User: The target is a MoaD/ThiS family protein from Verrucomicrobiales, possibly one domain of it: MPTIAFSKNIRTHVDVDRTAVAGKTVREALDSVLETQPKLGSYLLDDAGGVRKHVAIFINGESIRDREKLSDAVAESDEIFVMQALSGG

The starting binder is a nanobody: QVQLVESGGGLVQAGGSLRLSCAASGATGSLINITWFRQAPGKEREFVAAVNLRTGSTTYLPSVKGRFTISRDNAKNTVYLQMSSLKPEDTAVYYCGGLGASSSSKGELKLYWGQGTQVTVSS

Co-folded model of the target and the binder:
Amino acid sequence: MPTIAFSKNIRTHVDVDRTAVAGKTVREALDSVLETQPKLGSYLLDDAGGVRKHVAIFINGESIRDREKLSDAVAESDEIFVMQALSGG
Amino acid sequence: QVQLVESGGGLVQAGGSLRLSCAASGATGSLINITWFRQAPGKEREFVAAVNLRTGSTTYLPSVKGRFTISRDNAKNTVYLQMSSLKPEDTAVYYCGGLGASSSSKGELKLYWGQGTQVTVSS
């Protein structure tokens, strides 16, 4: 199963560790973790269901290509990393 | 630990061009990806473009695709964002972010930020 992990900024708001997820796309993988951590949705997704502008998603260190439908393919051994870009300090 | 420094911003008229630089120093071998974000006043930071430093693969925000080109010079540890056909809507502070492997183990990834460079496009 692919895994998903979240940056420290996100984990400050929602207690979520690196975990295995189901799915063959980024959308499906996110939906898998949102079933148990629904509060993540408002931090990660906009009203149209795409990833919010200040959020970055990487598959094995490569930025996803479809930020709107989250259709990027996810393989069995892939590592998904989700991070929130810091707003100015 | 990685430091990122943006440069190359400035004032340009609509239709003009600028090239931004993101110079990396320190433990740059740990960097996996460089991503440009931009932030206009009163708005959230917005993804613009990214390059995978291992594969060279690039990704662009749809509204800048065809106008902006991200490239790299590995010898200088520098990533460039070539901006062409600039529009007033491109006015923002541009930040480069680096995704790197943490030295602290467990495969933790860390995001490093530069301080930003202002781009102003007048009509």

Where does it sit?

Advisor: It is modelled over a site that includes the target's strand residues F58, F81 and M83 and its loops around K53, E62 and A85. Both the binder's CDR loops and its framework take part. Numbering runs sequentially along each chain, with no antibody scheme. All structures and outcomes here are computed rather than measured, each effect coming from a comparison of predicted interfaces.

User: The first step pairs A50L and T59N in the binder's CDR2. A50 grazes the target's S63, and T59 rests against its R65. What happens?

Advisor: Computed binding goes down sharply, and the variant has no reliable placement on the target. Leucine may be too bulky for alanine's space, but this pair alone cannot show which swap is responsible. The starting design remains the current lead.

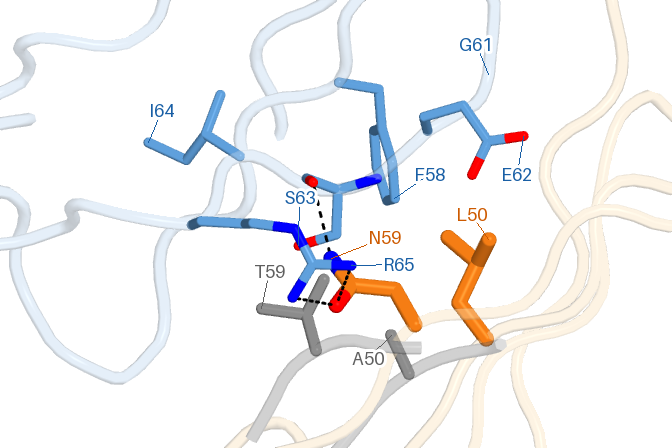
A50L and T59N near the target's F58, S63 and R65, with old side chains gray, new ones orange and target residues blue. Dashes in these pictures mark polar contacts in a single prediction; only those that persist from model to model count as bonds in the text.

User: What about S57K in CDR2? The serine hydrogen-bonds to the target's E62 and R65.

Advisor: The modelled interface holds level, so the swap is not kept. Lysine lies along E62 and forms a salt bridge with it, but the bond to R65 is gone. The gain and loss may cancel.

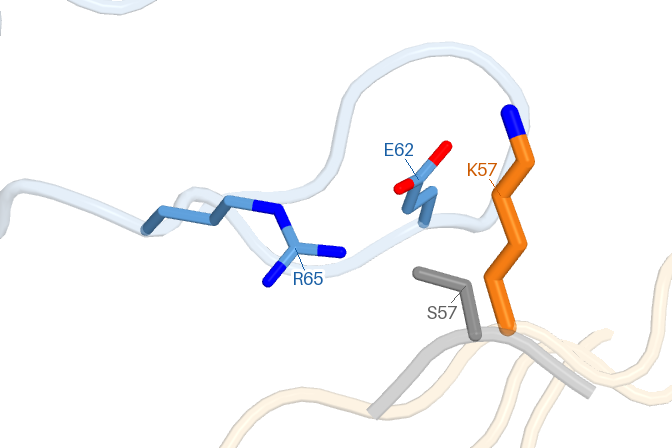
S57K beside the target's E62 and R65.

User: In CDR1, N33 touches the target's F58 and hydrogen-bonds to the backbone of its G61. How does N33K fare?

Advisor: The modelled interface deteriorates badly, leaving no dependable pose, and the swap is dropped. Asparagine's short amide can meet a backbone while fitting beside an aromatic ring. A long, charged lysine probably cannot do both.

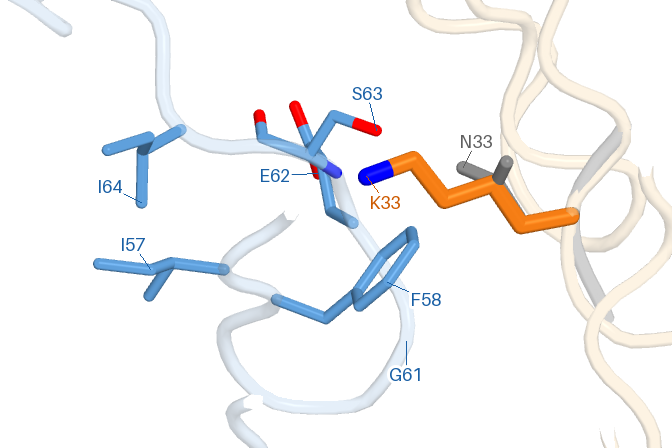
N33K, with the variant laid onto the earlier design's pose, near the target's F58 and G61.

User: And T59N alone, replacing the threonine that leans on the target's R65?

Advisor: Computed binding is essentially unchanged, and the current lead stands. Asparagine keeps the R65 contact and adds a hydrogen bond to the backbone of the target's I64. Since this swap is tolerated alone, A50L is the likely cause of the first step's loss.

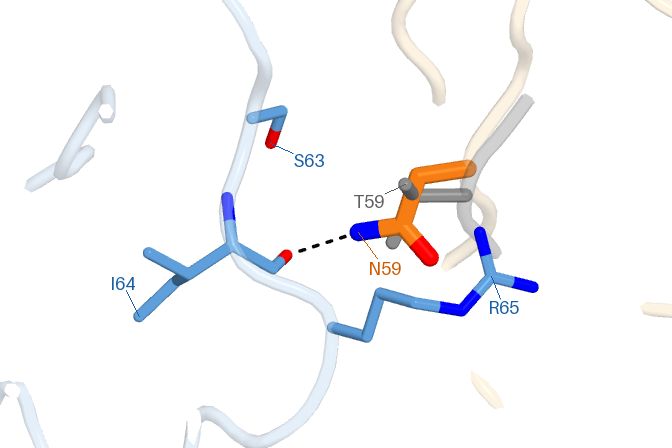
T59N with the target's S63, I64 and R65.

User: Next come T59I and, in CDR3, L109G. T59 contacts the target's R65, and L109 sits against its F81.

Advisor: The modelled interface is no better or worse, and neither swap stays. Isoleucine still meets R65, while glycine only brushes F81. Elsewhere, the binder's E44 settles against the target's H54, and the binder's K106 pairs with the target's D17 while nearing its like-charged R11. The leucine may be dispensable, or these shifts may mask its loss.

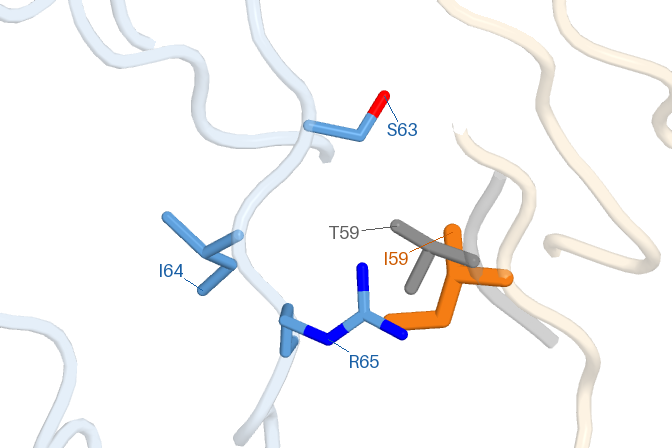
T59I beside the target's S63, I64 and R65.

User: What does G107N do? This CDR3 glycine is just within reach of the target's R18.

Advisor: It leaves computed binding about where it was and is not adopted. Asparagine now rests on R18, and the binder's E44 again meets the target's H54. Contact at this edge of the site seems to add little.

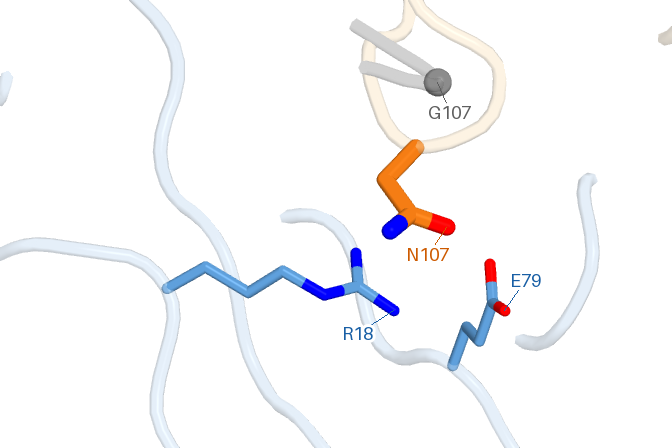
G107N near the target's R18 and E79.

User: Now T58G in CDR2, where the threonine's backbone hydrogen-bonds to the target's R65?

Advisor: Computed binding goes up, and this becomes the current lead. Glycine makes no lasting contact with the target, though the binder's neighbouring T59 now lies against the target's S63. Glycine's flexibility might let the segment settle more comfortably, but the contacts do not clearly explain the gain.

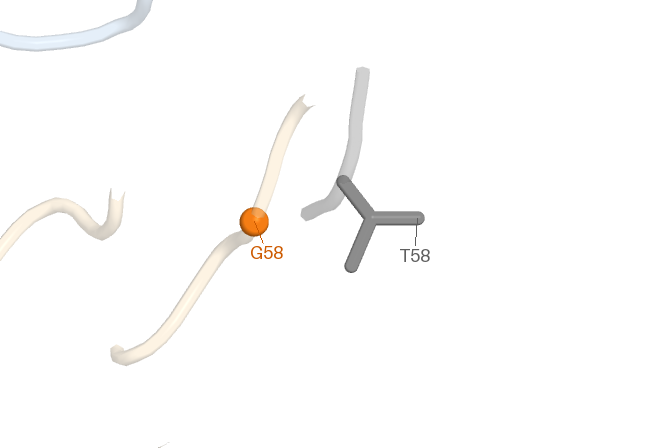
T58G, with no target residue close enough to be drawn.

User: On that background, the binder's A50 lightly touches the target's F58 and S63. How about A50D?

Advisor: The modelled interface deteriorates, so alanine stays. Aspartate does hydrogen-bond to S63, and the binder's E46 gains a salt bridge with the target's K53. Partly burying a charge beside F58 may cost more than those bonds repay. Together with the leucine variant, this suggests a spot suited to something small and uncharged.

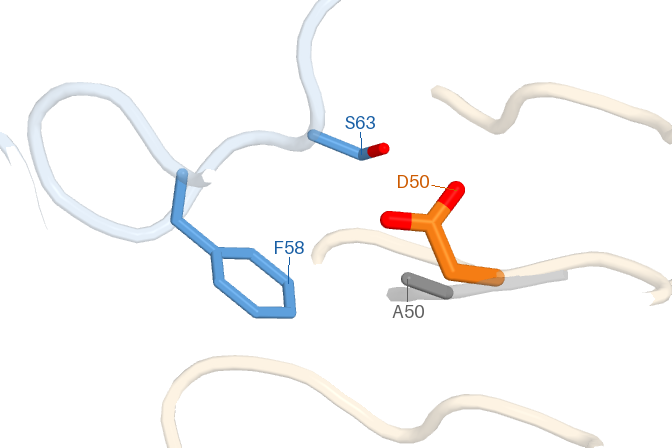
A50D beside the target's F58 and S63.

User: In the current lead, S57 hydrogen-bonds to the target's E62. What comes of S57H?

Advisor: There is no real change in computed binding, and serine is retained. Histidine keeps the hydrogen bond and also lies against E62. It apparently does serine's job without benefiting from the extra size.

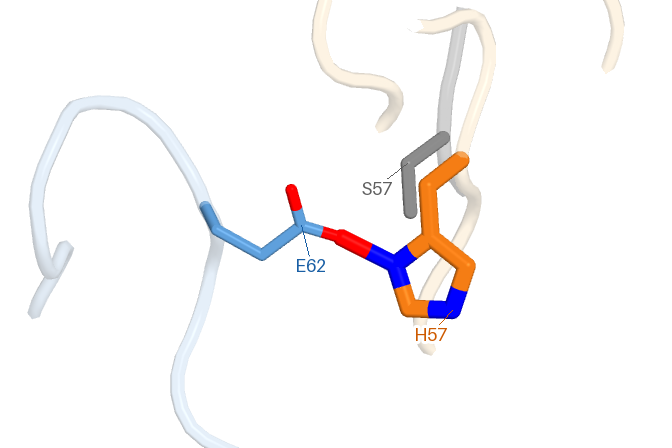
S57H next to the target's E62.

User: This step combines A101R and L111E in CDR3. A101 has no consistent partner, and L111 touches the target's M83.

Advisor: The modelled interface improves, and both swaps enter the current lead. Arginine reaches the target's E79 to form a salt bridge. Glutamate keeps the M83 contact, meets the target's S7 and hydrogen-bonds to the backbone of its K8. Long side chains with charged tips plausibly suit this polar rim of a hydrophobic patch, though neither swap can be credited separately.

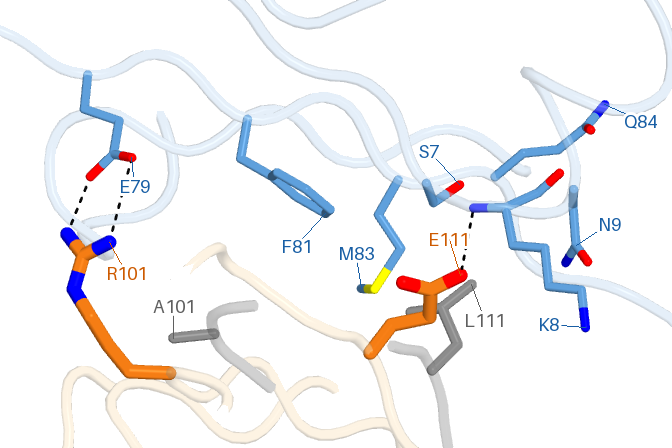
A101R and L111E among the target's S7, K8, E79 and M83.

User: What about N33Y with E111Q? N33 engages the target's F58 and G61 backbone, while E111 engages its S7, M83 and K8 backbone.

Advisor: Computed binding goes down steeply, with no trustworthy pose, and both swaps are discarded. The earlier lysine result makes position 33 the likelier culprit, since tyrosine is also much larger than asparagine. Still, losing the charge at 111 could contribute.

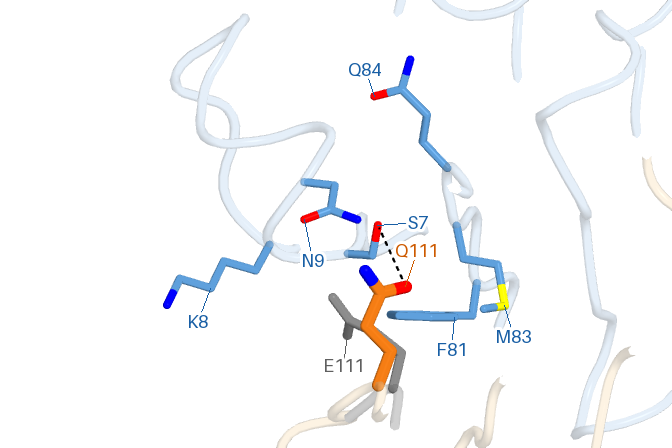
E111Q near the target's S7, K8 and M83.

User: The binder's T59 now hydrogen-bonds to the target's S63 and touches both S63 and R65. What does T59V give?

Advisor: A comparable modelled interface, so the current lead is unchanged. Valine has threonine's shape without the hydroxyl, and it keeps both contacts while losing the hydrogen bond. The backbone of the binder's G58 also bonds to R65. The hydroxyl seems optional, as the asparagine and isoleucine variants also suggest.

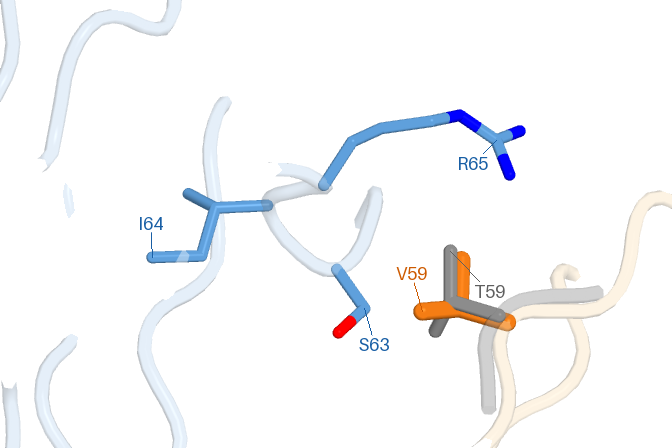
T59V with the target's S63, I64 and R65.

User: And I32L in CDR1, where isoleucine lies against the target's G61?

Advisor: With this swap computed binding goes up, and it joins the current lead. Leucine still covers G61, and over in CDR3 the binder's L99 gains contact with the target's M83. Moving the side chain's branch point may let the binder seat better, although the local contacts reveal no clear cause.

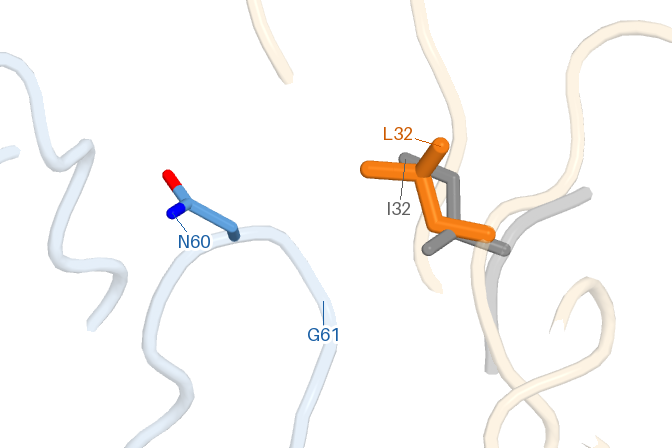
I32L near the target's N60 and G61.

User: The binder's N52, in CDR2, hydrogen-bonds to the target's E62. How does N52R turn out?

Advisor: The modelled interface stays about the same, and the swap is set aside. Arginine lies along the target's G61 and E62 and hydrogen-bonds to its N60 backbone, but forms no salt bridge with E62. The binder's R45 also loses touch with the target's L86. It looks like an even trade.

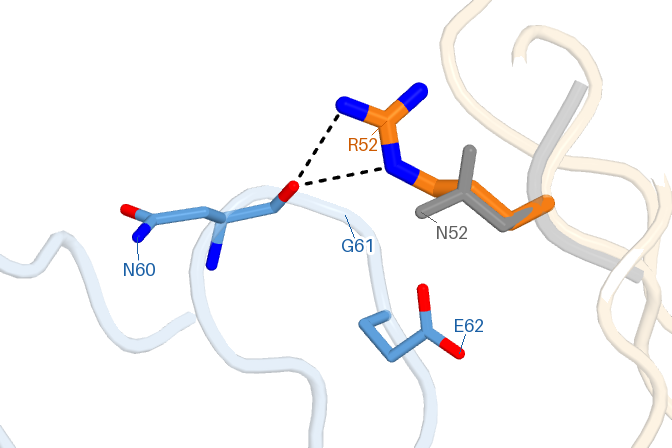
N52R beside the target's N60, G61 and E62.

User: What of T55S, at a CDR2 position that only skims the target's E62?

Advisor: Computed binding holds steady, and threonine stays. Serine's contact with E62 is just as faint, so the missing methyl group probably contributes little.

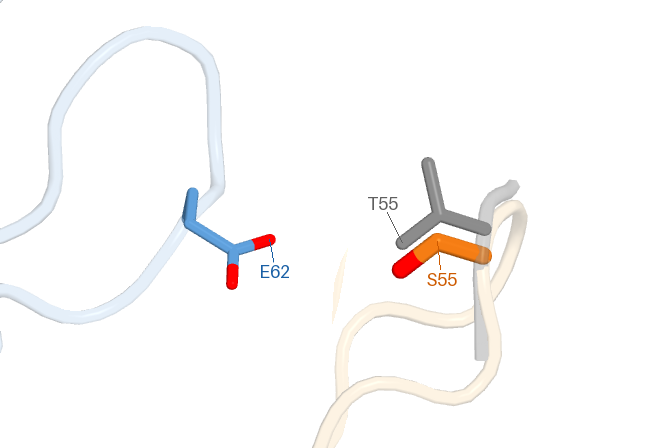
T55S near the target's E62.

User: And S57E, replacing the serine that hydrogen-bonds to the target's E62?

Advisor: Here the modelled interface deteriorates, and the swap is not kept. Glutamate forms a salt bridge with the target's R65 but also presses against the negative E62, and the binder's R45 loses contact with the target's L86. Charge repulsion is the likely problem, since serine, lysine and histidine are all tolerated here.

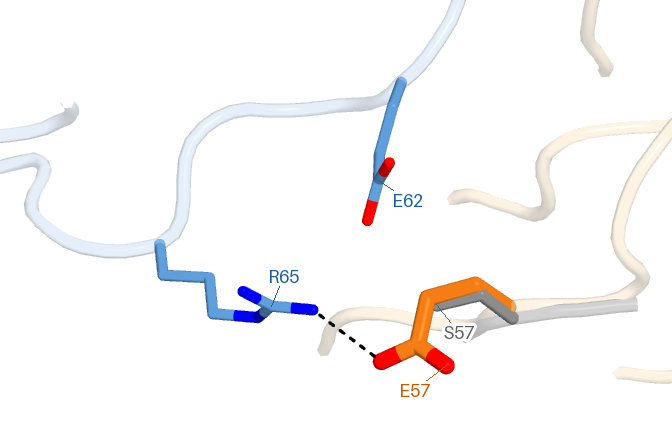
S57E with the target's E62 and R65.

User: Which design comes out best overall?

Advisor: The one carrying I32L, T58G, A101R and L111E. Its computed binding is far above the start's and its interface is confidently predicted, though whether it really binds is unknown.

Its sequence is: QVQLVESGGGLVQAGGSLRLSCAASGATGSLLNITWFRQAPGKEREFVAAVNLRTGSGTYLPSVKGRFTISRDNAKNTVYLQMSSLKPEDTAVYYCGGLGRSSSSKGELKEYWGQGTQVTVSS

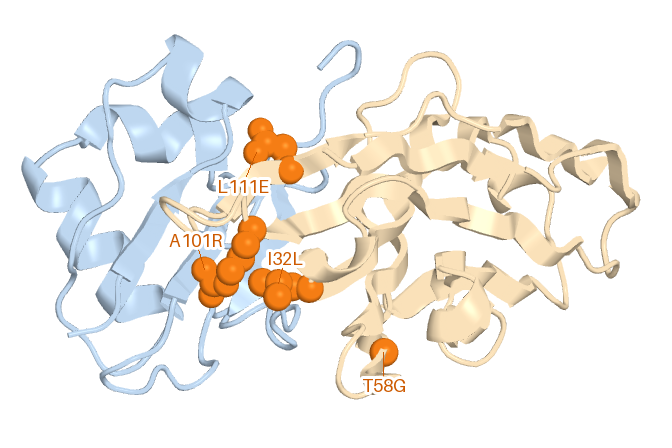
The whole final complex, with the target pale blue, the binder pale orange and side chains that differ from the start as orange spheres.

User: So what does this target want from a binder?

Advisor: The predictions favor hydrophobic cover for the target's A56, F58, F81, M83 and A85, supplied by the binder's F37, L99, L109 and W113, though L109 may be replaceable. The binder's framework stretch from E44 to F47 holds the target's K53 and H54, partly through backbone hydrogen bonds. Apart from L109, these positions are never varied, so their importance is inferred from contacts.

Around the target's G61, the predictions favor leucine at binder position 32 and a compact asparagine at 33. In CDR2 they favor a small, uncharged residue at 50, glycine at 58, and a neutral hydrogen-bond donor or positive side chain at 57, facing the target's E62. Positions 52, 55, 59 and 107 accept the alternatives tried. In CDR3, arginine at 101 and glutamate at 111 are favored as a pair, reaching the target's E79 and K8 backbone.

The things to avoid are large side chains at 33, bulk or negative charge at 50, and an acid at 57. An added hydrogen bond or salt bridge does not by itself raise computed binding, so the side chain's fit and neighbouring charges need weighing too.